A tyrosine on a target loop, in a site it shares with acidic side chains and small hydrophobic ones, is the landmark of this epitope. The target is a gamma-glutamylcyclotransferase AIG2-like domain-containing protein from Spiribacter, and the binder is a nanobody. All structures and effects on binding here are computed from a model's judgment of the interface, not measured.

Target sequence: MKRIFVYGLLRPGFEGAGLLGDARPLGAATTSGLLYDLGGYPGLVPGAGVVHGEICAVDDTRLPALDAFEDYNPADPAGSLYIRTAMTAWLVASGEAIPVQAYRYNRPVPEHAWIPDGDYARYAAGRG

Starting nanobody: QVQLQESGGGLVQPGGSLRLSCAASGSISSKNSMGWYRQTPGNQRELVATITSGGITAYADSLKGRFTISRENAENTVYLQMNSLKPEDTAIYYCKYKGLRDGTLRVDYWGQGTQVTVSS

Folding the sequences together gives this model.
């Protein structure tokens, strides 16, 4: 069982949501970092900001499919576009700190593509 | 830069089978993934299946082994074998290509879609 923080295309209503299947949601959450628009998909990178998403509990058997969707190869992290990385997220409802994994972007980001409020669902909805 | 040609859709009775194909041409990166999404009117596009150039597959959980994705790398063509089709599988099926431009920037391309209709 792994807890995954989803902030982009794996969130409900986005193209990868079906890969989570019957994963149990823990709820809305935030994590530390900066969010960038990479041309139709977001990237989370380290930094002094707040990124919004959800935490889902997934069975370990789902990880290969999630990794493939995010272009993460565990045998070659340096060559991967995203890396599944341990971090802390905080549940919005309770403030509880939860150890999670998230797919951090593993390439340089264009500074002008920063999403200031760190919320891709809100960002994508406003850019119809 | 990348063009996708879909084929194999059509009308089939419940319980039948169809095989969709999608050929990618143009500037194909060595690391890429291809796959199928489907969309019904009034709903968002949902994942069906993907396969990487290295052969790693992923399926939407709801399909429960009725669909199989496969890939012919020499021709950059992916196939979706759809068995035991049900009326709820009726949708427009879109091919998607995900690769790299200039070796570093991820780019996505979508096909025009092919209609699959399952009706008695």
């Amino acid at each position: 069982m792994k807890r995954i923080f989803v902030y982009g295309l794996l969130r409900p209503g986005f193209e990868g949501a079906g890969l989570l299947g019957d994963a149990r949601p823990l709820g809305a959450a935030t994590t530390s970092g900066l969010l960038y628009d990479l041309g139709g998909y977001p990237g989370l990178v380290p930094g002094a900001g707040v990124v919004h998403g959800e935490i889902c509990a997934v069975d370990d058997t789902r990880l290969p499919a999630l990794d493939a969707f995010e272009d993460y190869n565990p045998a070659d992290p340096a060559g991967s576009l995203y890396i599944r990385t341990a971090m802390t997220a905080w549940l919005v409802a309770s403030g509880e700190a939860i150890p999670v994994q998230a797919y951090r972007y593993n390439r340089p980001v264009p500074e002008h593509a920063w999403i200031p409020d760190g919320d891709y669902a809100r960002y994508a909805a406003g850019r119809g | 830069q990348v063009q996708l040609q879909e084929s194999g859709g059509g009308l089939v009775q419940p319980g039948g089978s169809l095989r969709l194909s999608c050929a990618a041409s143009g500037s194909i990166s060595s690391k890429n993934s291809m796959g199928w999404y489907r969309q019904t009117p009034g709903n968002q596009r949902e994942l069906v299946a993907t396969i990487t150039s290295g052969g790693i597959t992923a399926y939407a959980d709801s399909l429960k082994g009725r669909f199989t994705i496969s890939r012919e790398n020499a021709e950059n063509t992916v196939y979706l074998q759809m068995n035991s089709l049900k009326p709820e599988d009726t949708a427009i099926y879109y091919c998607k290509y995900k690769g790299l431009r200039d070796g570093t920037l991820r780019v996505d391309y979508w096909g025009q879609g092919t209609q699959v209709t399952v009706s008695s």

Numbering runs sequentially along each chain, without an antibody scheme. At the start, the landmark, target Tyr41, touches binder Arg106 in CDR3. Binder Lys31, Lys96 and Lys98 form salt bridges with target Asp76, Glu15 and Asp71, respectively. In the binder's framework, Tyr37 hydrogen-bonds to target Glu15, Leu47 rests on target Leu19, and Asp61 pairs with target Arg62. Each trial edits the current lead, initially this design.

Trial 1, A58L+K96H, ranks far worse. Binder Ala58 in CDR2 sits against target Ala65, and binder Lys96 pairs with target Glu15. The variant has no reliable placement. Leucine may crowd the helix, and a mostly neutral histidine is probably a poor substitute in a salt bridge.

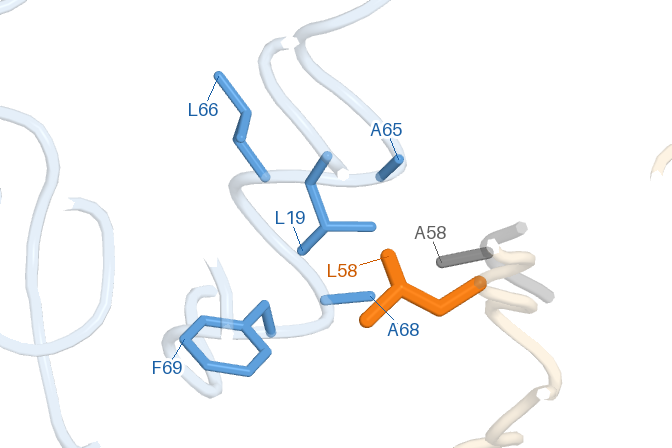
A58L is shown with the old side chain gray, the new one orange, and target residues including Leu19, Ala65 and Phe69 blue. Dashes in these pictures mark polar contacts in a single prediction; the description keeps to bonds found in a majority of the models.

In trial 2, K96H+R106L, predicted affinity is far lower. The edits remove the lysine facing target Glu15 and the arginine lying on target Tyr41 and Leu81, and no clear binding mode emerges. K96H is common to both trials so far, though neither isolates it.

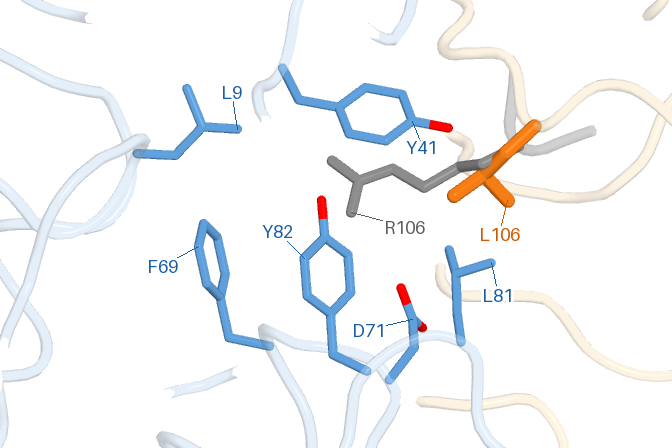
R106L is overlaid on the earlier pose, near target Tyr41, Asp71 and Leu81.

The calculation strongly disfavors trial 3, K31L+A58K+Y59S. Leucine cannot keep the CDR1 salt bridge to target Asp76, and lysine brings a long, charged chain to the spot against target Ala65. Binder Tyr59 only grazes target Leu19. With the new pose uncertain, these are suspects only.

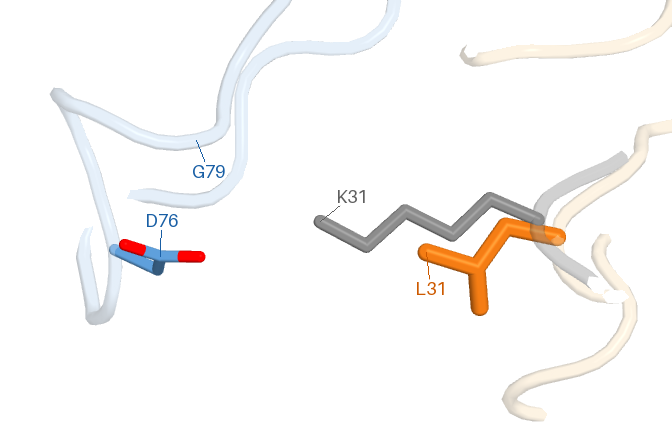
K31L is laid onto the earlier pose beside target Asp76 and Gly79.

Trial 4, K98R+G103D, ranks better. Binder residue 98 trades its contacts with target Phe69 and Asp71 for a salt bridge to Glu15. Where glycine has no steady partner, binder Asp103 makes a salt bridge and a backbone hydrogen bond with target Arg107. Binder Thr104 gains a backbone hydrogen bond to target Tyr105, and binder Arg106 reaches target Glu70 and Tyr82. Complementary charges plausibly anchor CDR3 more broadly. Both edits enter the current lead.

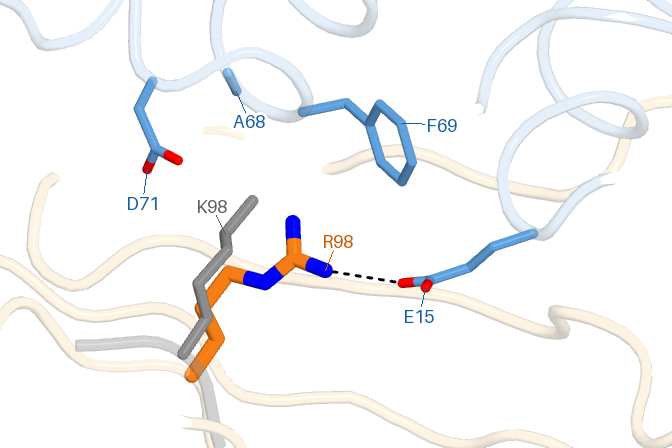
K98R appears with target Glu15, Ala68, Phe69 and Asp71.

Trial 5, R98K+D103G+R106V, is expected to be a much weaker binder. It undoes both new edits and removes binder Arg106, which now forms salt bridges with target Glu70 and Asp71. The model cannot place it with confidence, perhaps because so much charge pairing changes at once.

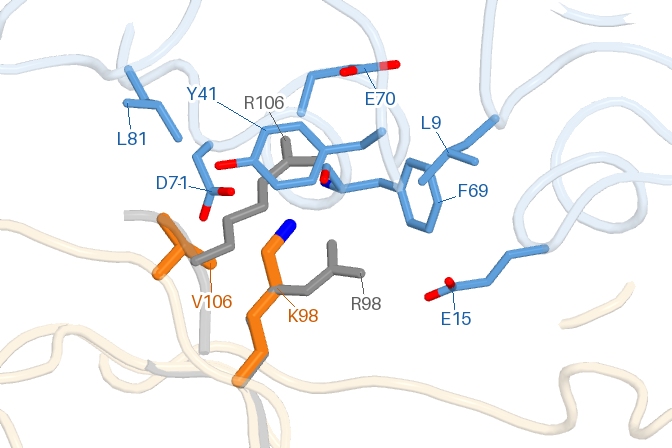
R106V and R98K are superposed on the earlier pose, with target Glu15, Tyr41, Glu70 and Asp71.

With A58V+T104D+L105F, trial 6 ranks far worse. In the current lead, binder Ala58 meets target Ala65, binder Thr104 bonds to target Tyr105, and binder Leu105 brushes target Leu38 and Tyr41. Added bulk or the new charge could disturb this fit, but the docking is too uncertain to tell.

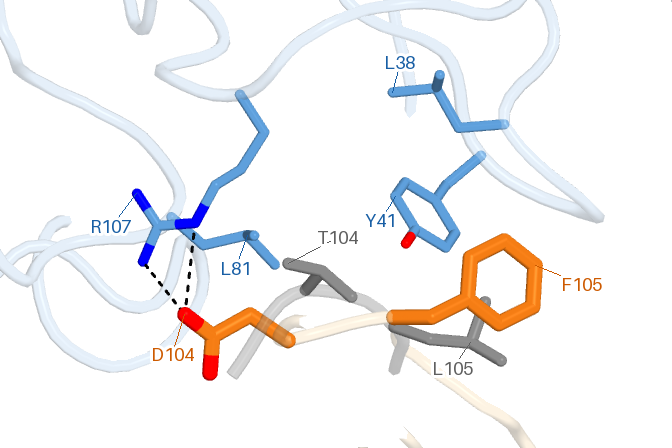
T104D and L105F are drawn with target Leu38, Tyr41, Leu81 and Arg107.

Predicted affinity is far lower for trial 7, A58G+R98I+R106K. Glycine drops the methyl against target Ala65, and isoleucine cannot pair with target Glu15. Lysine keeps the charge at binder position 106 but lacks arginine's flat, hydrogen-bonding head. No dependable complex is available to separate these effects.

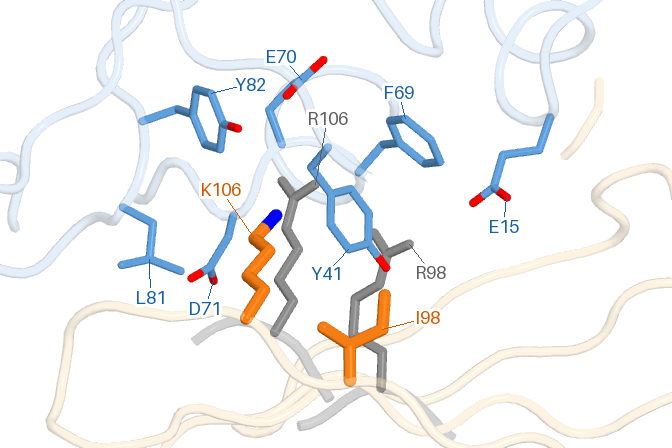
R106K and R98I are shown among target Glu15, Tyr41, Glu70 and Asp71.

Trial 8, K31R+K96Y+R98L, is heavily disfavored by the calculation. Binder Lys31, hydrogen-bonded to the backbone of target Gly79, changes conservatively, while both positive partners of target Glu15 disappear. The pose is unresolved, and an uncompensated glutamate is a plausible cause.

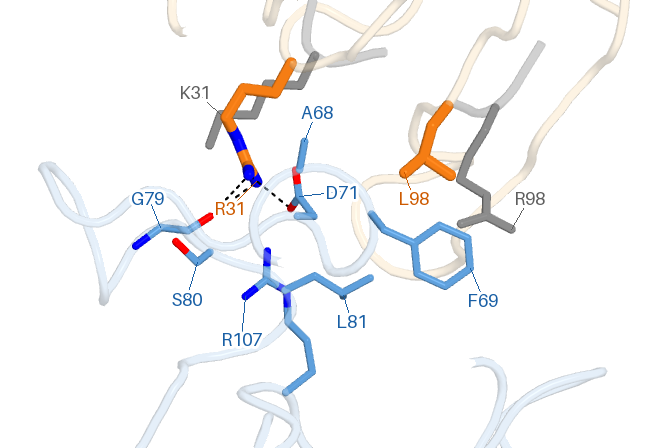
K31R and R98L appear with target Phe69, Asp71, Gly79 and Leu81.

Trial 9, I56L+R106Y, ranks worse. Binder residue 56 in CDR2 moves from target Ala68 to Asn73. Binder Tyr106 still lies against target Tyr41 and Leu81 but gives up the arginine's salt bridges. Target Arg107 also loses binder Asp103 and has the like-charged binder Lys31 nearby, so poorer electrostatics may explain the drop.

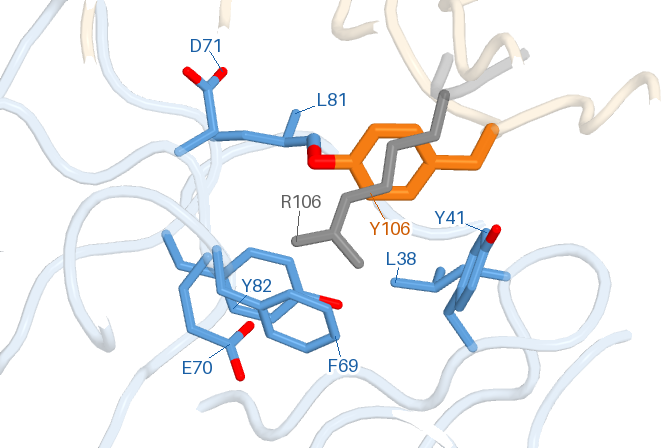
R106Y is drawn beside target Tyr41, Glu70, Asp71 and Leu81.

For trial 10, I56M+R106V, predicted affinity is about unchanged. The nanobody shifts, and its Met56 extends beyond target Ala68 to Asp71, Tyr72 and Asn73. Binder Val106 touches target Tyr41 and makes a main-chain hydrogen bond with target Leu38, while binder Lys31 picks up target Asp71. These gains seem to offset the lost arginine contacts. Neither edit is kept.

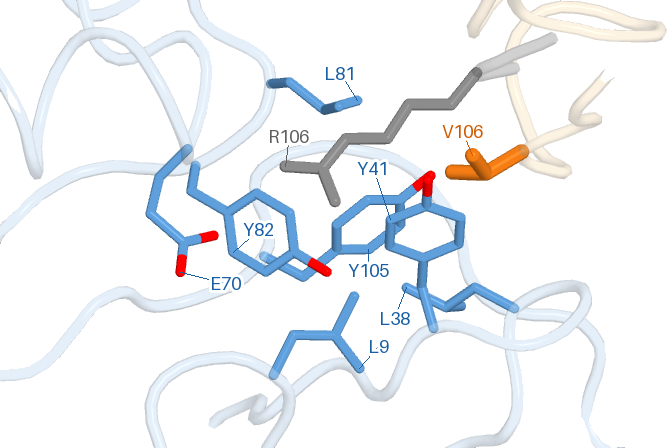
R106V is shown with target Leu38, Tyr41 and Leu81.

Trial 11, Y59W+D103E+R106G, is expected to bind much more weakly. Glycine strips away the side chain covering target Tyr41, Leu81 and Tyr82, glutamate lengthens the partner of target Arg107, and tryptophan adds bulk near target Leu19. Any of these could account for the lack of a settled pose.

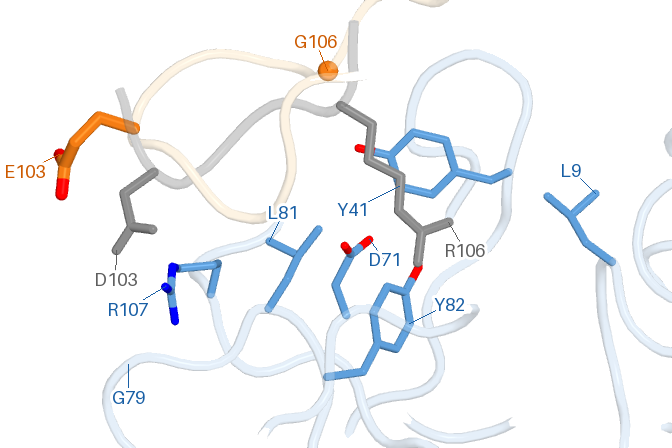
R106G and D103E are overlaid on the earlier pose, near target Tyr41, Leu81 and Arg107.

R98K+R106L, in trial 12, ranks far worse. Both binder arginines go, one paired with target Glu15 and the other with target Glu70 and Asp71, and the model finds no convincing arrangement. Keeping a positive charge at binder position 98 is apparently not enough in this combination.

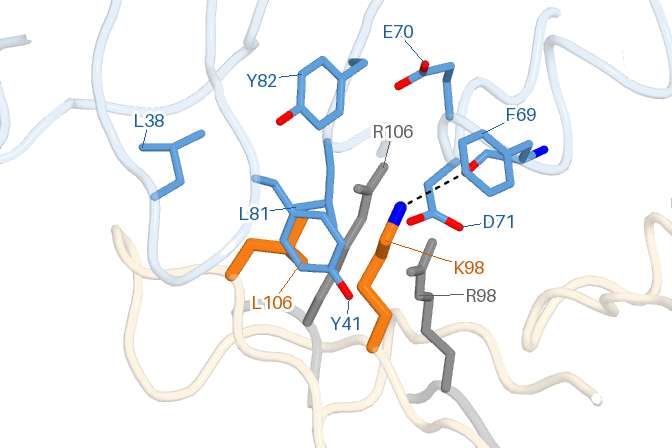
R106L and R98K appear among target Tyr41, Glu70, Asp71 and Leu81.

Trial 13, K31I+T104V+R106L, has much lower predicted affinity. Hydrophobic residues replace the polar ones that meet target Gly79, Tyr105 and the Glu70 and Asp71 pair. The resulting placement is too doubtful for contacts to show which change matters.

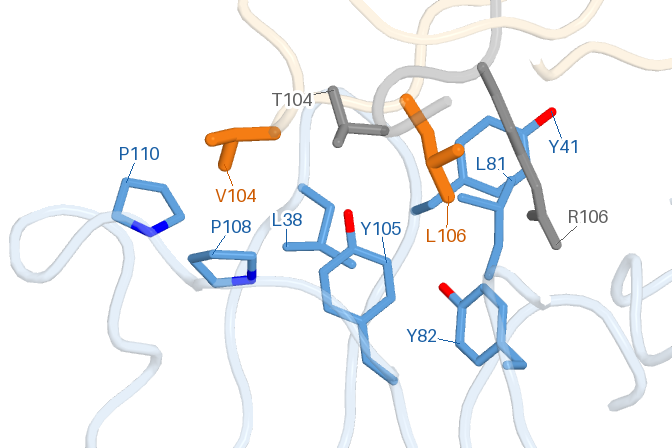
R106L and T104V are drawn with target Tyr41, Leu81, Tyr105 and Pro108.

The calculation favors trial 14, G54S+I56M+R106L. As in trial 10, the pose shifts, binder Met56 spreads over target Ala68, Asp71, Tyr72 and Asn73, and binder Lys31 pairs with Asp71. Binder Leu106 forms the main-chain bond with target Leu38 and reaches both Tyr41 and Leu81, whereas valine reaches only the tyrosine. Binder Ser54 has no steady contact. Since R106L fares poorly in trials 2, 12 and 13, it may depend on Met56 supporting the shifted pose, although other edits differ too. All three edits join the current lead.

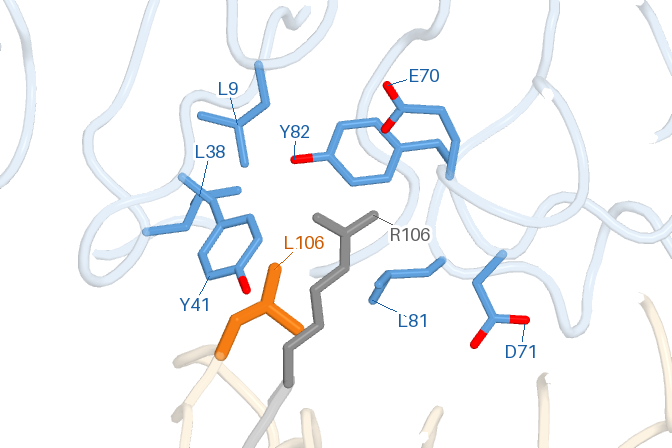
R106L is shown beside target Leu38, Tyr41 and Leu81.

Trial 15, T52V+D108E, ranks far worse. Binder Thr52 lies against target Asp71, and binder Asp108 hydrogen-bonds to target Tyr41. Swapping a hydroxyl for a methyl and lengthening an acid are small changes, yet the pose becomes unreliable, suggesting tight requirements at one or both positions.

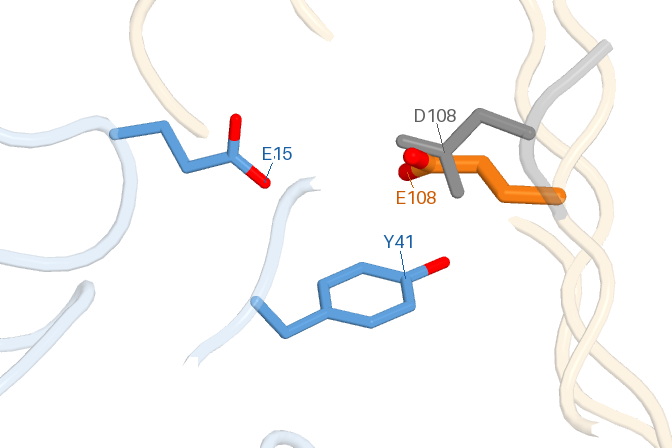
D108E appears with target Glu15 and Tyr41.

A much weaker binder is expected from trial 16, T57W+R98H+T104V. Binder Arg98 now rests on target Tyr41 and bonds to the backbone of target Phe69, a reach histidine probably lacks. Tryptophan adds bulk beside the target helix at Pro64 and Ala65, and valine alters the residue meeting target Tyr105 and Pro108. No trustworthy complex results.

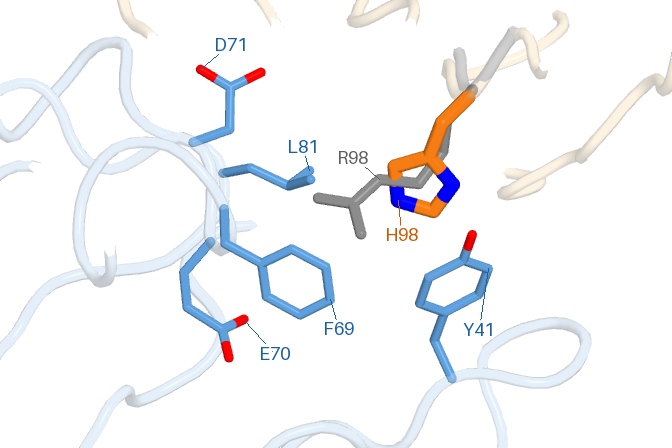
R98H is laid onto the earlier pose, near target Tyr41, Phe69 and Asp71.

In trial 17, K31I+G99Q, predicted affinity is higher. Binder Ile31 gives up lysine's polar links to target Asp71 and Gly79 but stays on Leu81. Binder Gln99 has no steady target contact, though replacing glycine may stiffen CDR3. Nearby, binder Leu100 settles against target Arg107 and binder Asp103 against target Pro108, while binder Thr104 loses its bond to target Tyr105. Better packing may outweigh the polar losses. Both edits pass into the current lead.

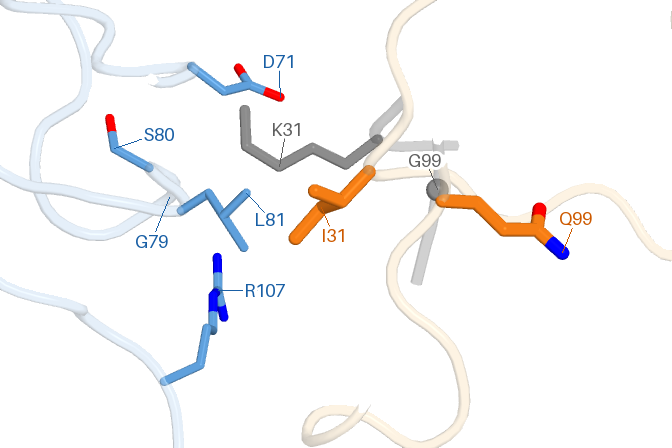
K31I and G99Q are drawn with target Asp71, Gly79, Leu81 and Arg107.

Trial 18, T57V+Y59W+D103F, is strongly disfavored by the calculation. Binder Val57 remains marginal to the interface, and binder Trp59 gains a backbone hydrogen bond to target Arg62. Binder Phe103, however, only skims target Arg107 and Pro108, losing aspartate's salt bridge and packing. That is a likely cost, alongside lost contacts with target Ala68 and Leu38.

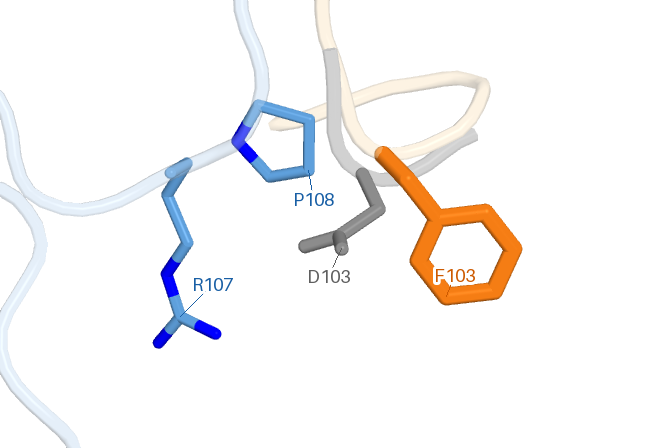
D103F is shown with target Arg107 and Pro108.

The best design is that of trial 17, carrying K31I+G54S+I56M+K98R+G99Q+G103D+R106L. It ranks far better than the start, and its interface is predicted with confidence.

Final sequence: QVQLQESGGGLVQPGGSLRLSCAASGSISSINSMGWYRQTPGNQRELVATITSSGMTAYADSLKGRFTISRENAENTVYLQMNSLKPEDTAIYYCKYRQLRDDTLLVDYWGQGTQVTVSS

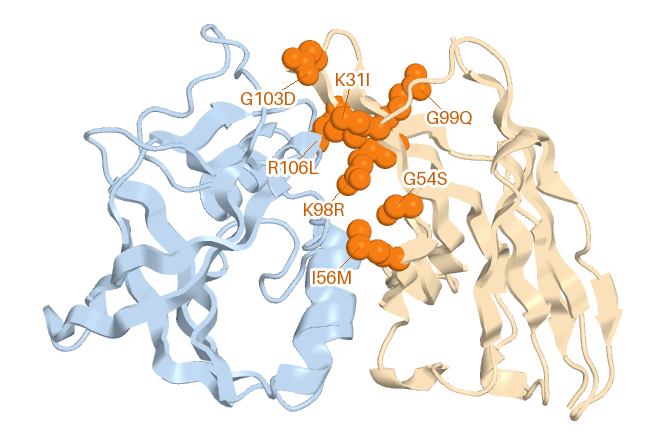
The whole final complex has the target pale blue, the binder pale orange, and side chains that differ from the start as orange spheres.

The predictions favor a binder that surrounds target Tyr41 and answers the nearby charges. In CDR3, that means Lys96 for target Glu15, Arg98 for target Tyr41 and Asp71, Asp103 for target Arg107, and Asp108 hydrogen-bonded to the tyrosine. They also favor aliphatic side chains at binder positions 31 and 106 around target Leu81, together with a flexible binder Met56 along target Ala68 to Asn73. Binder Tyr37, Leu47 and Asp61 supply framework contacts, with small Thr52 and Ala58 against the helix.

The predictions argue against removing positive charge at binder positions 96 and 98, replacing Asp103 or Thr104, resizing Ala58, or changing Thr52 and Asp108 together. Because every trial combines edits, these are preferences for combinations, and a side chain disfavored in one setting can suit another.